Target, a bacterial "Transcriptional regulatory protein, C terminal": MNYSVDYQPEPEISINDLIICPCYRSVYLSDQHVSLTTKEFDLLYFLARHPGWALTKEQIYEAVWGEDSFGSCHTVENTIYRLRKKIEKNASSPEFIHTLIGYGYKFVAA

Starting antibody Fv, with heavy (HC) and light (LC) chains each numbered sequentially: VH: QVQLQQSGTELKKPGASVKISCKATGYTITEFTMEWIKQRPGHGLEWIGEIMPALNLANYNENFKGKATFTANTSSNTVYMQLSSLTSEDSAVYYCARLDYDNNLGYWGQGTLVTVSA VL: DIVMTQSQKFMSTSVGDRVSVTCKASQNIKKYLAWYQEKPGQSPKTLIYSASKRASGVPDRFTGSASGTDFTLTITNVQSEDLAEYFCQQSRELPYTFGGGTKLEIK

Predicted structure:
């Protein structure tokens, strides 16, 4: 049996009504385009590809910004805050990005 | 096309160690978590643990703490598992598998048979 | 640890039949349940994830369902190539755990 291997598009991530399209760096919520900054997208895409990991703010900063975590707590916190406002139906009771009080964050797959 | 190619069969004596490789093609290992699973006849499948190559972080099943150690080499796009202090109970087929976004193990290596001779 | 129980270790069926493989979780795992198929001489392959979603390339005759902590893989119109061992796995919390497996024989 011959299997013809075409270049596959980067797989989109679909979790409930959230869709993340990596090849276009596009995000949709309930079929509506969500405008994210470069770092908001990078953070979301990183977390969504590593569901269930309990990550500190410093670890997230290293993975997404690639730098020492010094001074990074506010950068990660601010980015998560803005991201939640755009993708969570209720940012105070998030569906996707959960706060681990005193530690950091965790992404929950649908 | 994503593929995971594991190293070949290992024949070892008790007390030795073994290092199993899992080379990824079709994606970059820093993009996803890699899982390790043990299969022994009559004992089913057992989760050994996982590695996040992007941050060089690992989670181990308590039953394998001190037994298994995960490492990654991003330049060769390869993840490794070392098993130490081998006993006959370590005789098994070992799989690497990529953890996808829905906690789906969408791609599996072909397995590596480790035999520890008594 | 969450214990996953597959009470039927062996099942025998015929081509064309309908068969159900069951799996019970020791606590609520929501939909974080996968089904794997392991054919003789091959590595495991994902059939179902998120309790009911078919993986790419999996025929429609494989369906997953859930009721509380009880999960079912149903195979309709069983084919000879369905000779395999079937495992459930929870991914709700670490350590991830597997059911003991169900070997399906086809007459």
């Amino acid at each position: 049996m011959n299997y013809s291997v075409d270049y596959q598009p980067e797989p989109e991530i679909s979790i409930n009504d959230l869709i993340i399209c990596p090849c276009y760096r596009s995000v949709y919520l309930s079929d509506q385009h969500v405008s994210l900054t470069t770092k908001e997208f990078d953070l979301l895409y990183f977390l969504a590809r590593h569901p269930g990991w309990a990550l500190t703010k410093e670890q997230i900063y290293e993975a997404v910004w690639g730098e020492d975590s010094f001074g990074s707590c506010h950068t990660v916190e601010n980015t998560i805050y803005r991201l939640r406002k755009k993708i969570e139906k209720n940012a105070s009771s998030p569906e996707f990005i959960h706060t681990l009080i005193g530690y950091g964050y965790k992404f929950v797959a649908a | 096309q994503v593929q995971l190619q594991q190293s070949g069969t290992e024949l070892k004596k008790p007390g030795a160690s073994v290092k199993i490789s899992c080379k990824a093609t079709g994606y970059t290992i820093t993009e996803f978590t890699m899982e390790w699973i043990k299969q022994r006849p009559g004992h089913g499948l057992e989760w050994i643990g996982e590695i996040m190559p992007a941050l060089n972080l690992a989670n181990y099943n308590e039953n394998f703490k001190g037994k298994a150690t995960f490492t990654a080499n991003t330049s060769s796009n390869t993840v490794y598992m070392q098993l130490s202090s081998l006993t006959s109970e370590d005789s098994a087929v070992y799989y690497c598998a990529r953890l996808d976004y829905d906690n789906n193990l969408g791609y599996w290596g072909q397995g590596t048979l480790v035999t520890v001779s008594a | 640890d969450i214990v996953m129980t597959q009470s039927q270790k062996f099942m025998s069926t015929s081509v064309g039949d309908r068969v159900s493989v069951t799996c019970k979780a020791s606590q609520n795992i929501k939909k974080y349940l996968a089904w794997y198929q392991e054919k003789p001489g091959q590595s495991p392959k994902t059939l179902i994830y998120s309790a009911s979603k078919r993986a790419s390339g999996v025929p429609d005759r494989f369906t997953g369902s859930a009721s509380g902590t009880d999960f079912t893989l149903t195979i309709t119109n069983v084919q000879s190539e369905d000779l395999a061992e079937y495992f459930c796995q929870q991914s709700r919390e670490l350590p991830y755990t597997f059911g003991g497996g169900t070997k399906l024989e086809i007459k």

All structures here are predictions, and every binding outcome is inferred from them rather than measured.

## Round 1

What do HC Glu31 to Asp, Asn59 to His and Tyr101 to Phe do to affinity?

Result: They lower predicted affinity sharply, leaving no reliable model of the complex. In the starting design, HC Glu31 hydrogen-bonds to the backbone of target Arg49, HC Asn59 lies against target Trp53, and HC Tyr101 meets target Ile13 and Ile15. Any of these contacts could be disturbed. The starting design remains the incumbent, the best so far.

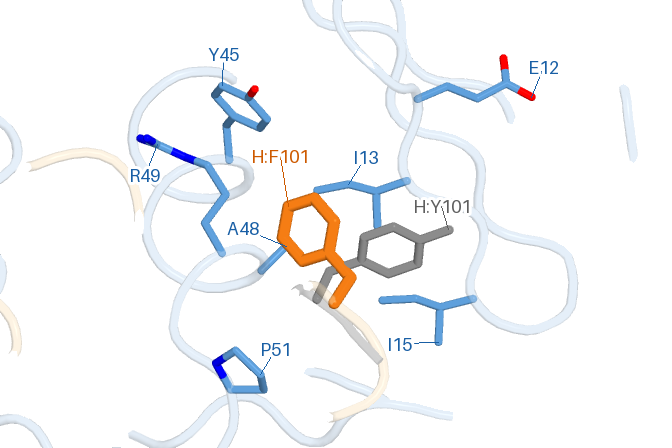
HC Tyr101 to Phe overlaid on the earlier pose, with the old side chain gray, the new one orange, and target residues including Ile13 and Ile15 blue. Throughout, dashed lines are the polar contacts of just the one model drawn; the discussion ignores those that don't recur across predictions.

## Round 2

Do HC Phe32 to Tyr, Ala58 to Thr and Asp102 to His reduce affinity?

Result: No, they raise predicted affinity, and all three enter the incumbent. The binder shifts, and HC His102 in CDR-H3 hydrogen-bonds to the backbone of target Ser14, whereas the aspartate only grazed target Ala109. HC Tyr32 keeps the contact with target Arg49, and HC Thr58 stays peripheral. The new bond may explain the gain, though no mutation is tested alone.

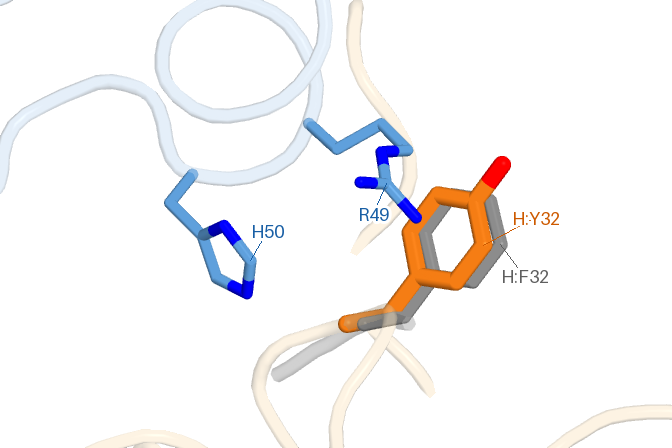
HC Phe32 to Tyr beside target Arg49 and His50.

## Round 3

Is complex formation favoured or disfavoured by HC Thr33 to Asn, Glu50 to Thr and Tyr101 to Arg, with LC Tyr32 to Phe?

Result: Strongly disfavoured in the prediction, which finds no dependable arrangement. The incumbent's HC Thr33 and Glu50 both touch target Trp53, while HC Tyr101 and LC Tyr32 hydrogen-bond to the target backbone at Glu12 and Ala109, respectively. Several anchors thus change together.

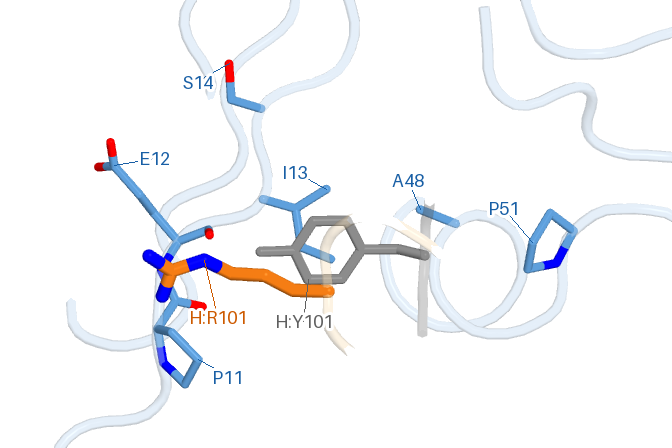
HC Tyr101 to Arg on the earlier pose, near target Glu12 and Ile13.

## Round 4

What happens to affinity with HC Thr33 to His, Glu50 to Tyr, Leu99 to Asp and Asp100 to Met?

Result: Predicted affinity falls steeply, and the binder's placement is uncertain. The two new rings may crowd target Trp53, which HC Thr33 and Glu50 already contact.

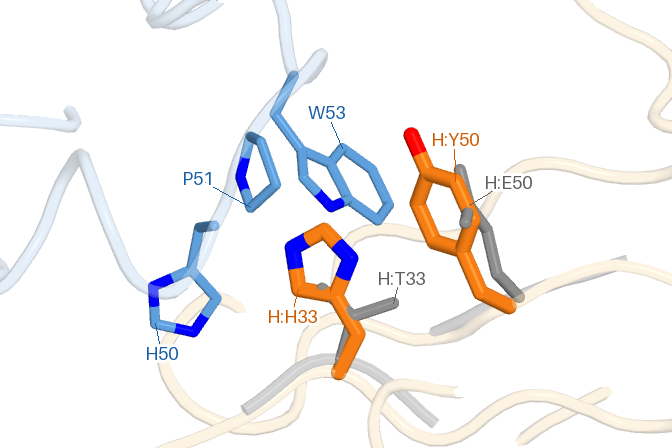
HC Thr33 to His and Glu50 to Tyr on the earlier pose, around target Trp53.

## Round 5

Do HC Tyr32 to Trp, Leu55 to Phe and Asn103 to Glu reduce affinity?

Result: Yes, predicted affinity drops greatly, with no trustworthy complex. The incumbent's HC Leu55 nestles against target Gln59, Glu62 and Ala63, a helical surface that may not accommodate a rigid ring. Contacts with target Arg49 and Pro51 are also at stake.

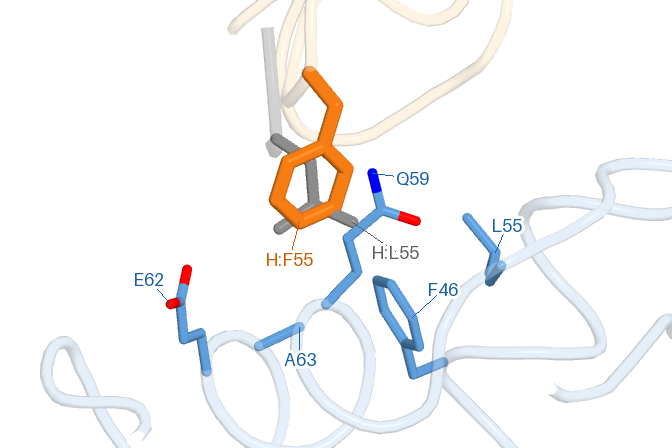
HC Leu55 to Phe beside target Gln59, Glu62 and Ala63.

## Round 6

Is binding favoured or disfavoured by HC Glu31 to Gly, Asp100 to Gly and Tyr101 to Phe?

Result: Heavily disfavoured, by prediction. Removing HC Glu31 should ease repulsion from target Glu10, yet no convincing pose emerges. Two glycines may loosen the loops while HC position 101 loses its hydrogen-bonding hydroxyl.

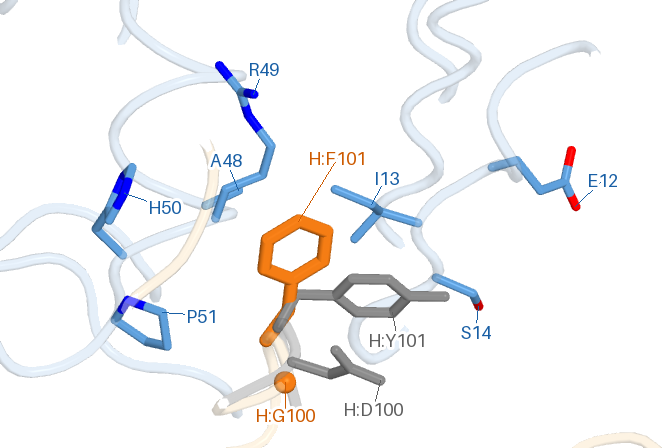
HC Tyr101 to Phe and Asp100 to Gly on the earlier pose, near target Glu12, Ile13 and Pro51.

## Round 7

What do HC Glu31 to Asp, Tyr32 to Asn, Thr33 to Val and Met52 to Phe do to affinity?

Result: They greatly lower computed affinity, leaving the interface unresolved. HC Thr33 hydrogen-bonds to target Trp53, and valine copies its shape without its hydroxyl. Flexible HC Met52 may also fit among target His50, Trp53 and Leu55 better than phenylalanine can.

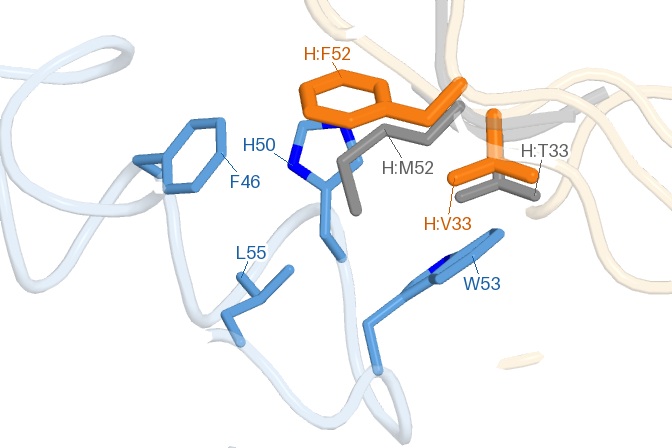
HC Met52 to Phe and Thr33 to Val on the earlier pose, near target His50 and Trp53.

## Round 8

Do HC Thr30 to Ser, Thr33 to Ser, Leu99 to Asp and Tyr101 to Ile reduce affinity?

Result: Yes, the predicted loss is large, and no pose is secure. HC position 101 gives up its ring beside target Ile13, and a new charge at HC position 99 could be costly to bury.

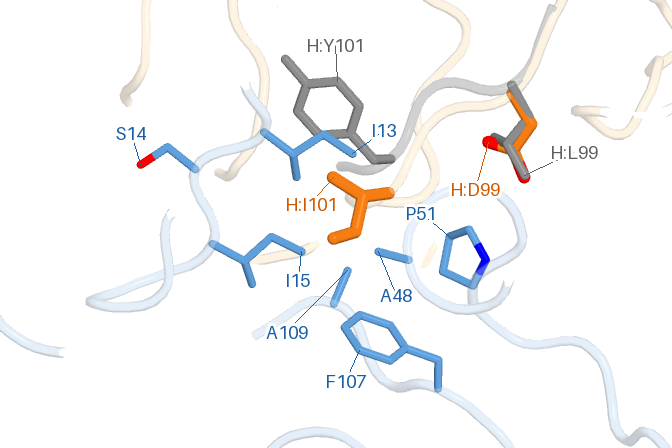
HC Tyr101 to Ile and Leu99 to Asp on the earlier pose, near target Ile13 and Pro51.

## Round 9

Is complex formation favoured or disfavoured by HC Glu31 to Asp and Tyr101 to Phe, with LC Tyr32 to Leu?

Result: Neither; predicted binding is about the same, so the incumbent stays. In a shifted pose, HC Asp31 makes a salt bridge and a backbone hydrogen bond with target Arg49. HC Phe101 loses the bond to target Glu12 but contacts target Pro11, Ile13 and Arg49. LC Leu32 keeps target Ala110 while releasing Val108 and Ala109. Gains and losses plausibly cancel. Both HC mutations appear in round 1, so that loss probably depends on HC His59 or other sequence differences.

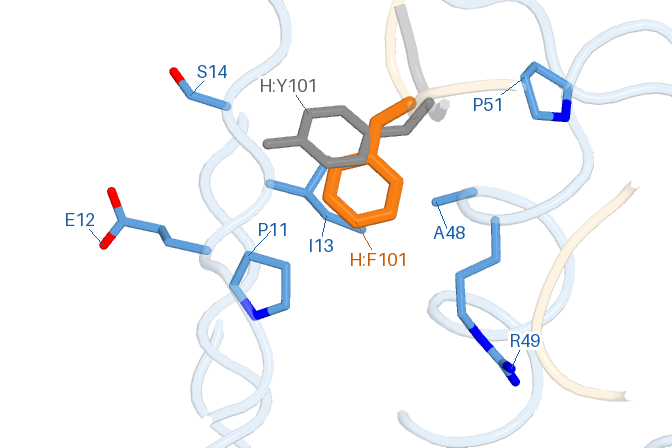
HC Tyr101 to Phe among target Pro11, Ile13 and Arg49.

## Round 10

How does affinity respond to HC Ile51 to Phe, Leu55 to Tyr, Leu57 to Phe and Tyr101 to Lys?

Result: Modelled affinity plunges, with no credible complex. Three new rings may overfill CDR-H2, where HC Leu55 meets the target helix and HC Leu57 meets target Trp53. Lysine also removes the ring beside target Ile13.

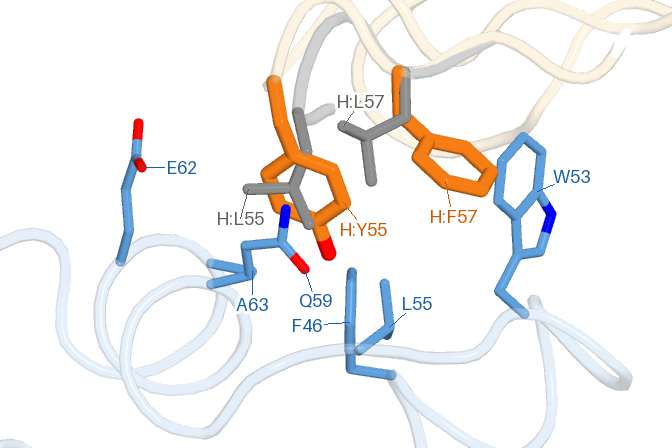
HC Leu55 to Tyr and Leu57 to Phe on the earlier pose, near target Trp53 and Gln59.

## Round 11

Do HC Leu57 to Ala, Asn59 to Gln and Asn103 to Lys, with LC Tyr32 to His, reduce affinity?

Result: Yes, severely in the prediction, which cannot place the binder reliably. HC Leu57 and Asn59 both border target Trp53, so trimming one and lengthening the other may spoil that fit. Lysine may also sit poorly against nonpolar target Pro51.

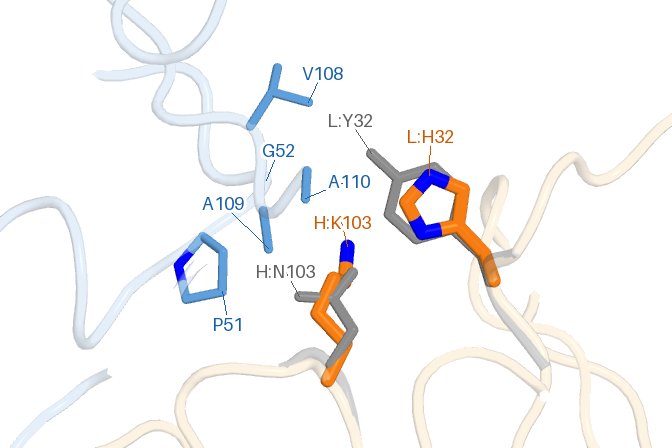
LC Tyr32 to His and HC Asn103 to Lys on the earlier pose, near target Pro51 and Ala109.

## Round 12

Is binding favoured or disfavoured by HC Ile51 to Met, Ala54 to His and Leu55 to Gln, with LC Tyr32 to Phe?

Result: Predicted binding is strongly disfavoured, and the geometry is uncertain. Polar groups at HC positions 54 and 55 may be poor partners for hydrophobic target Phe46 and Ala63.

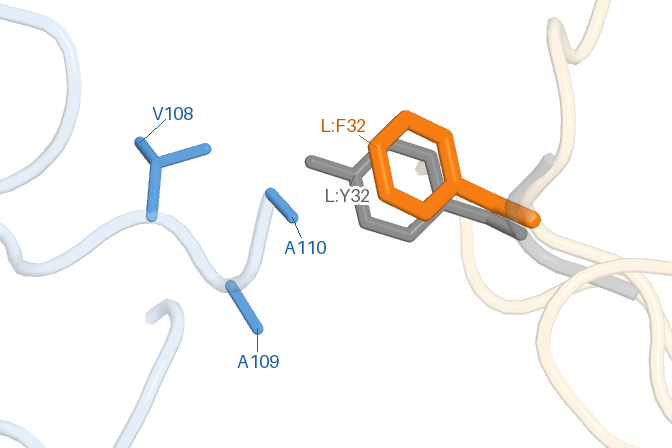
LC Tyr32 to Phe on the earlier pose, beside target Val108, Ala109 and Ala110.

## Round 13

What do HC Glu31 to Asn, Tyr32 to Thr and Asn59 to Leu, with LC Tyr32 to Val, do to affinity?

Result: They lower expected affinity a great deal, leaving no clear interface. Both tyrosines become short, branched residues that may fail to reach target Arg49 and the target's Val108 to Ala110 tail.

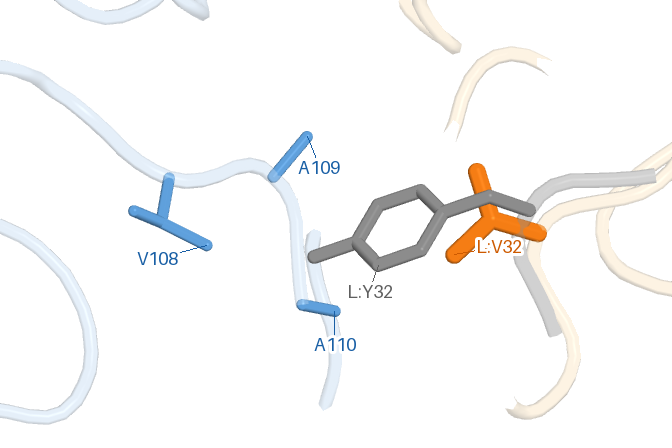
LC Tyr32 to Val on the earlier pose, beside target Val108, Ala109 and Ala110.

## Round 14

Do HC Tyr32 to Phe, Thr33 to Asn, Leu55 to Ala and His102 to Thr reduce affinity?

Result: Yes, computed affinity is far lower, without a dependable pose. Alanine would cover less of the target helix, and the hydrogen bonds from HC Thr33 and His102 to target Trp53 and Ser14 are at risk.

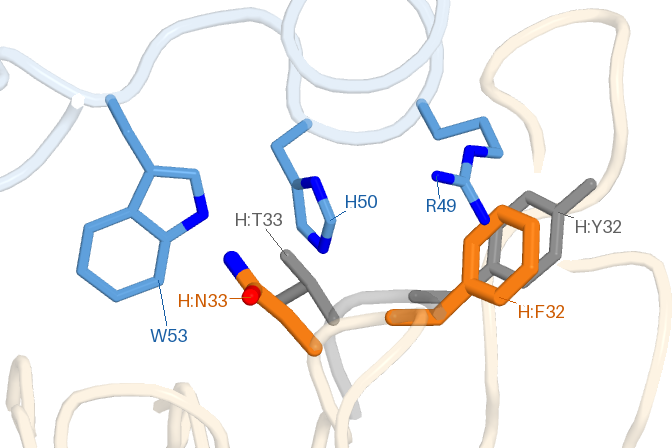
HC Thr33 to Asn and Tyr32 to Phe on the earlier pose, near target Arg49 and Trp53.

## Round 15

Is complex formation favoured or disfavoured by HC Glu31 to Gly and Asn103 to Ala, with LC Tyr32 to Leu and Arg92 to Trp?

Result: Strongly favoured in the prediction, and all four join the incumbent. HC Gly31 removes a negative charge near target Glu10 and makes a backbone hydrogen bond with target Arg49. As the binder resettles, HC Tyr32 and Tyr101 both hydrogen-bond to target Glu10, and the latter takes over packing against target Arg49.

HC Ala103 still touches target Pro51, LC Leu32 covers target Ala109 and Ala110 without the tyrosine's hydrogen bond, and LC Trp92 brushes the tail where arginine made no lasting contact. Trading repulsion for hydrogen bonds is a plausible explanation, but round 6 shows that HC Gly31 does not guarantee a gain.

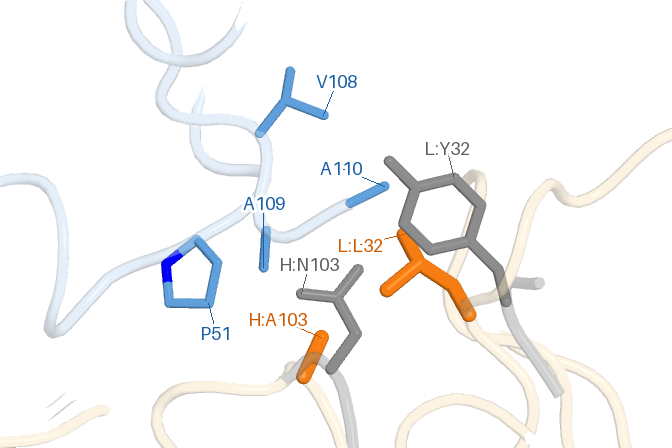
LC Tyr32 to Leu and HC Asn103 to Ala with target Pro51, Ala109 and Ala110.

## Round 16

What happens to affinity with HC Gly26 to Phe, Gly31 to Glu and Glu50 to Ile, plus LC Leu32 to Trp?

Result: Predicted affinity falls sharply. HC Glu31 again puts like charge near target Glu10, a likely penalty, and HC Phe26 finds no steady partner. HC Ile50 still touches target Trp53, and LC Trp32 hydrogen-bonds to the backbone of target Ala109. However, HC Thr33, Met52 and Asn59 lose their respective contacts with target His50, Phe46 and Trp53, suggesting a loosened core.

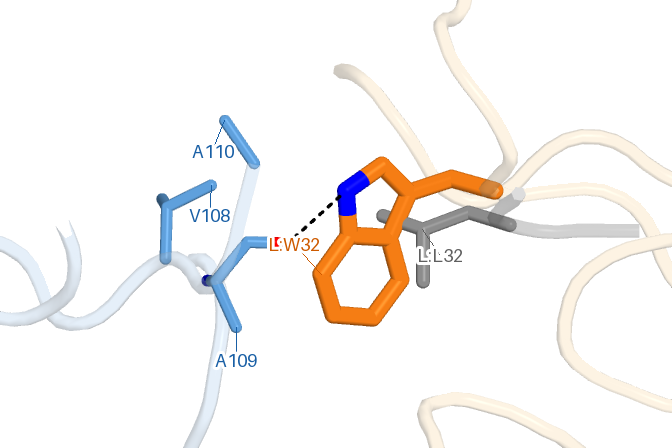
LC Leu32 to Trp beside target Val108, Ala109 and Ala110.

## Round 17

Do HC Gly26 to Tyr, Ala54 to Leu, Asp100 to Gly and Gly106 to Ala reduce affinity?

Result: No, they raise predicted affinity, and all four are kept. HC Tyr26 rests against target Asp6 and Gln8, a loop that glycine only skimmed. HC Leu54 reaches target Phe46 and Ala63, adding hydrophobic contact. HC Gly100 stays marginal and HC Ala106 has no steady partner, so the added packing probably drives the gain. Elsewhere, HC Tyr32 regains target Arg49, while HC His102 loses its bond to target Ser14.

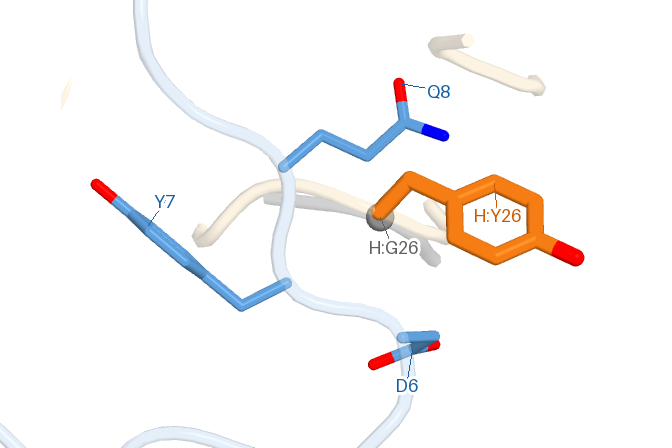
HC Gly26 to Tyr beside target Asp6, Tyr7 and Gln8.

## Round 18

Is binding favoured or disfavoured by HC Leu55 to Gly, Gly100 to Trp and Ala103 to Lys?

Result: Heavily disfavoured in the model, with no reliable complex. Glycine removes the side chain lying against the target helix, while tryptophan and lysine may crowd target Pro51.

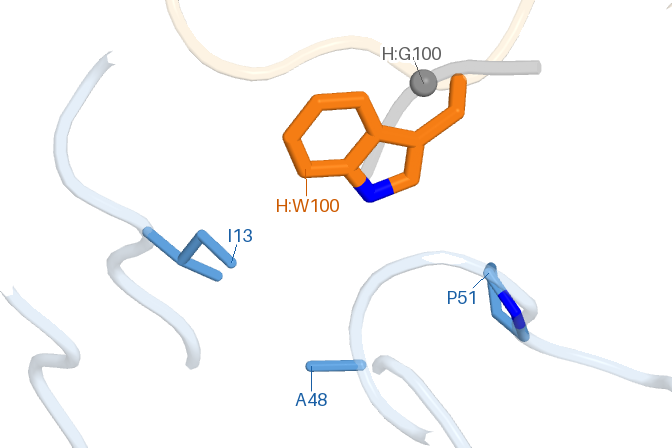
HC Gly100 to Trp on the earlier pose, near target Ile13, Ala48 and Pro51.

## What the predictions favour

The best design comes from round 17 and also carries the mutations of rounds 2 and 15. It has a confidently modelled interface and is predicted to bind far better than the start.

Its sequence: VH: QVQLQQSGTELKKPGASVKISCKATYYTITGYTMEWIKQRPGHGLEWIGEIMPLLNLTNYNENFKGKATFTANTSSNTVYMQLSSLTSEDSAVYYCARLGYHANLAYWGQGTLVTVSA VL: DIVMTQSQKFMSTSVGDRVSVTCKASQNIKKLLAWYQEKPGQSPKTLIYSASKRASGVPDRFTGSASGTDFTLTITNVQSEDLAEYFCQQSWELPYTFGGGTKLEIK

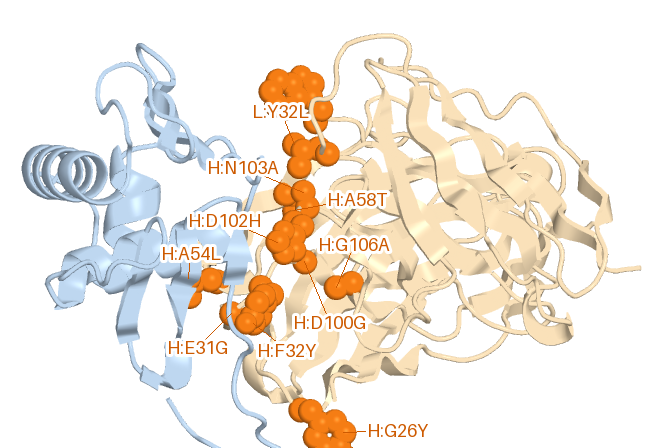
The whole final complex, with the target pale blue, the binder pale orange and side chains that differ from the start as orange spheres.

The predictions favour preserving the core around target Trp53: small, hydrogen-bonding HC Thr33, flexible HC Met52, and HC Glu50, Leu57 and Asn59. Next to it, aliphatic HC Leu54 and Leu55 suit target Phe46 and the helix bearing Ala63.

Near target Glu10, they favour glycine at HC position 31 and hydroxyl-bearing rings at HC positions 32 and 101. Small HC Ala103 suits target Pro51. At the edges, HC Tyr26 covers target Asp6 and Gln8, HC His102 meets target Ile15, and hydrophobic LC Leu32 covers the target's terminal alanines.

The predictions argue against glutamate facing target Glu10, bulky residues beside target Pro51, and replacing HC Thr33 or Leu55. Because every mutation is tested alongside others, these preferences are inferences from combinations.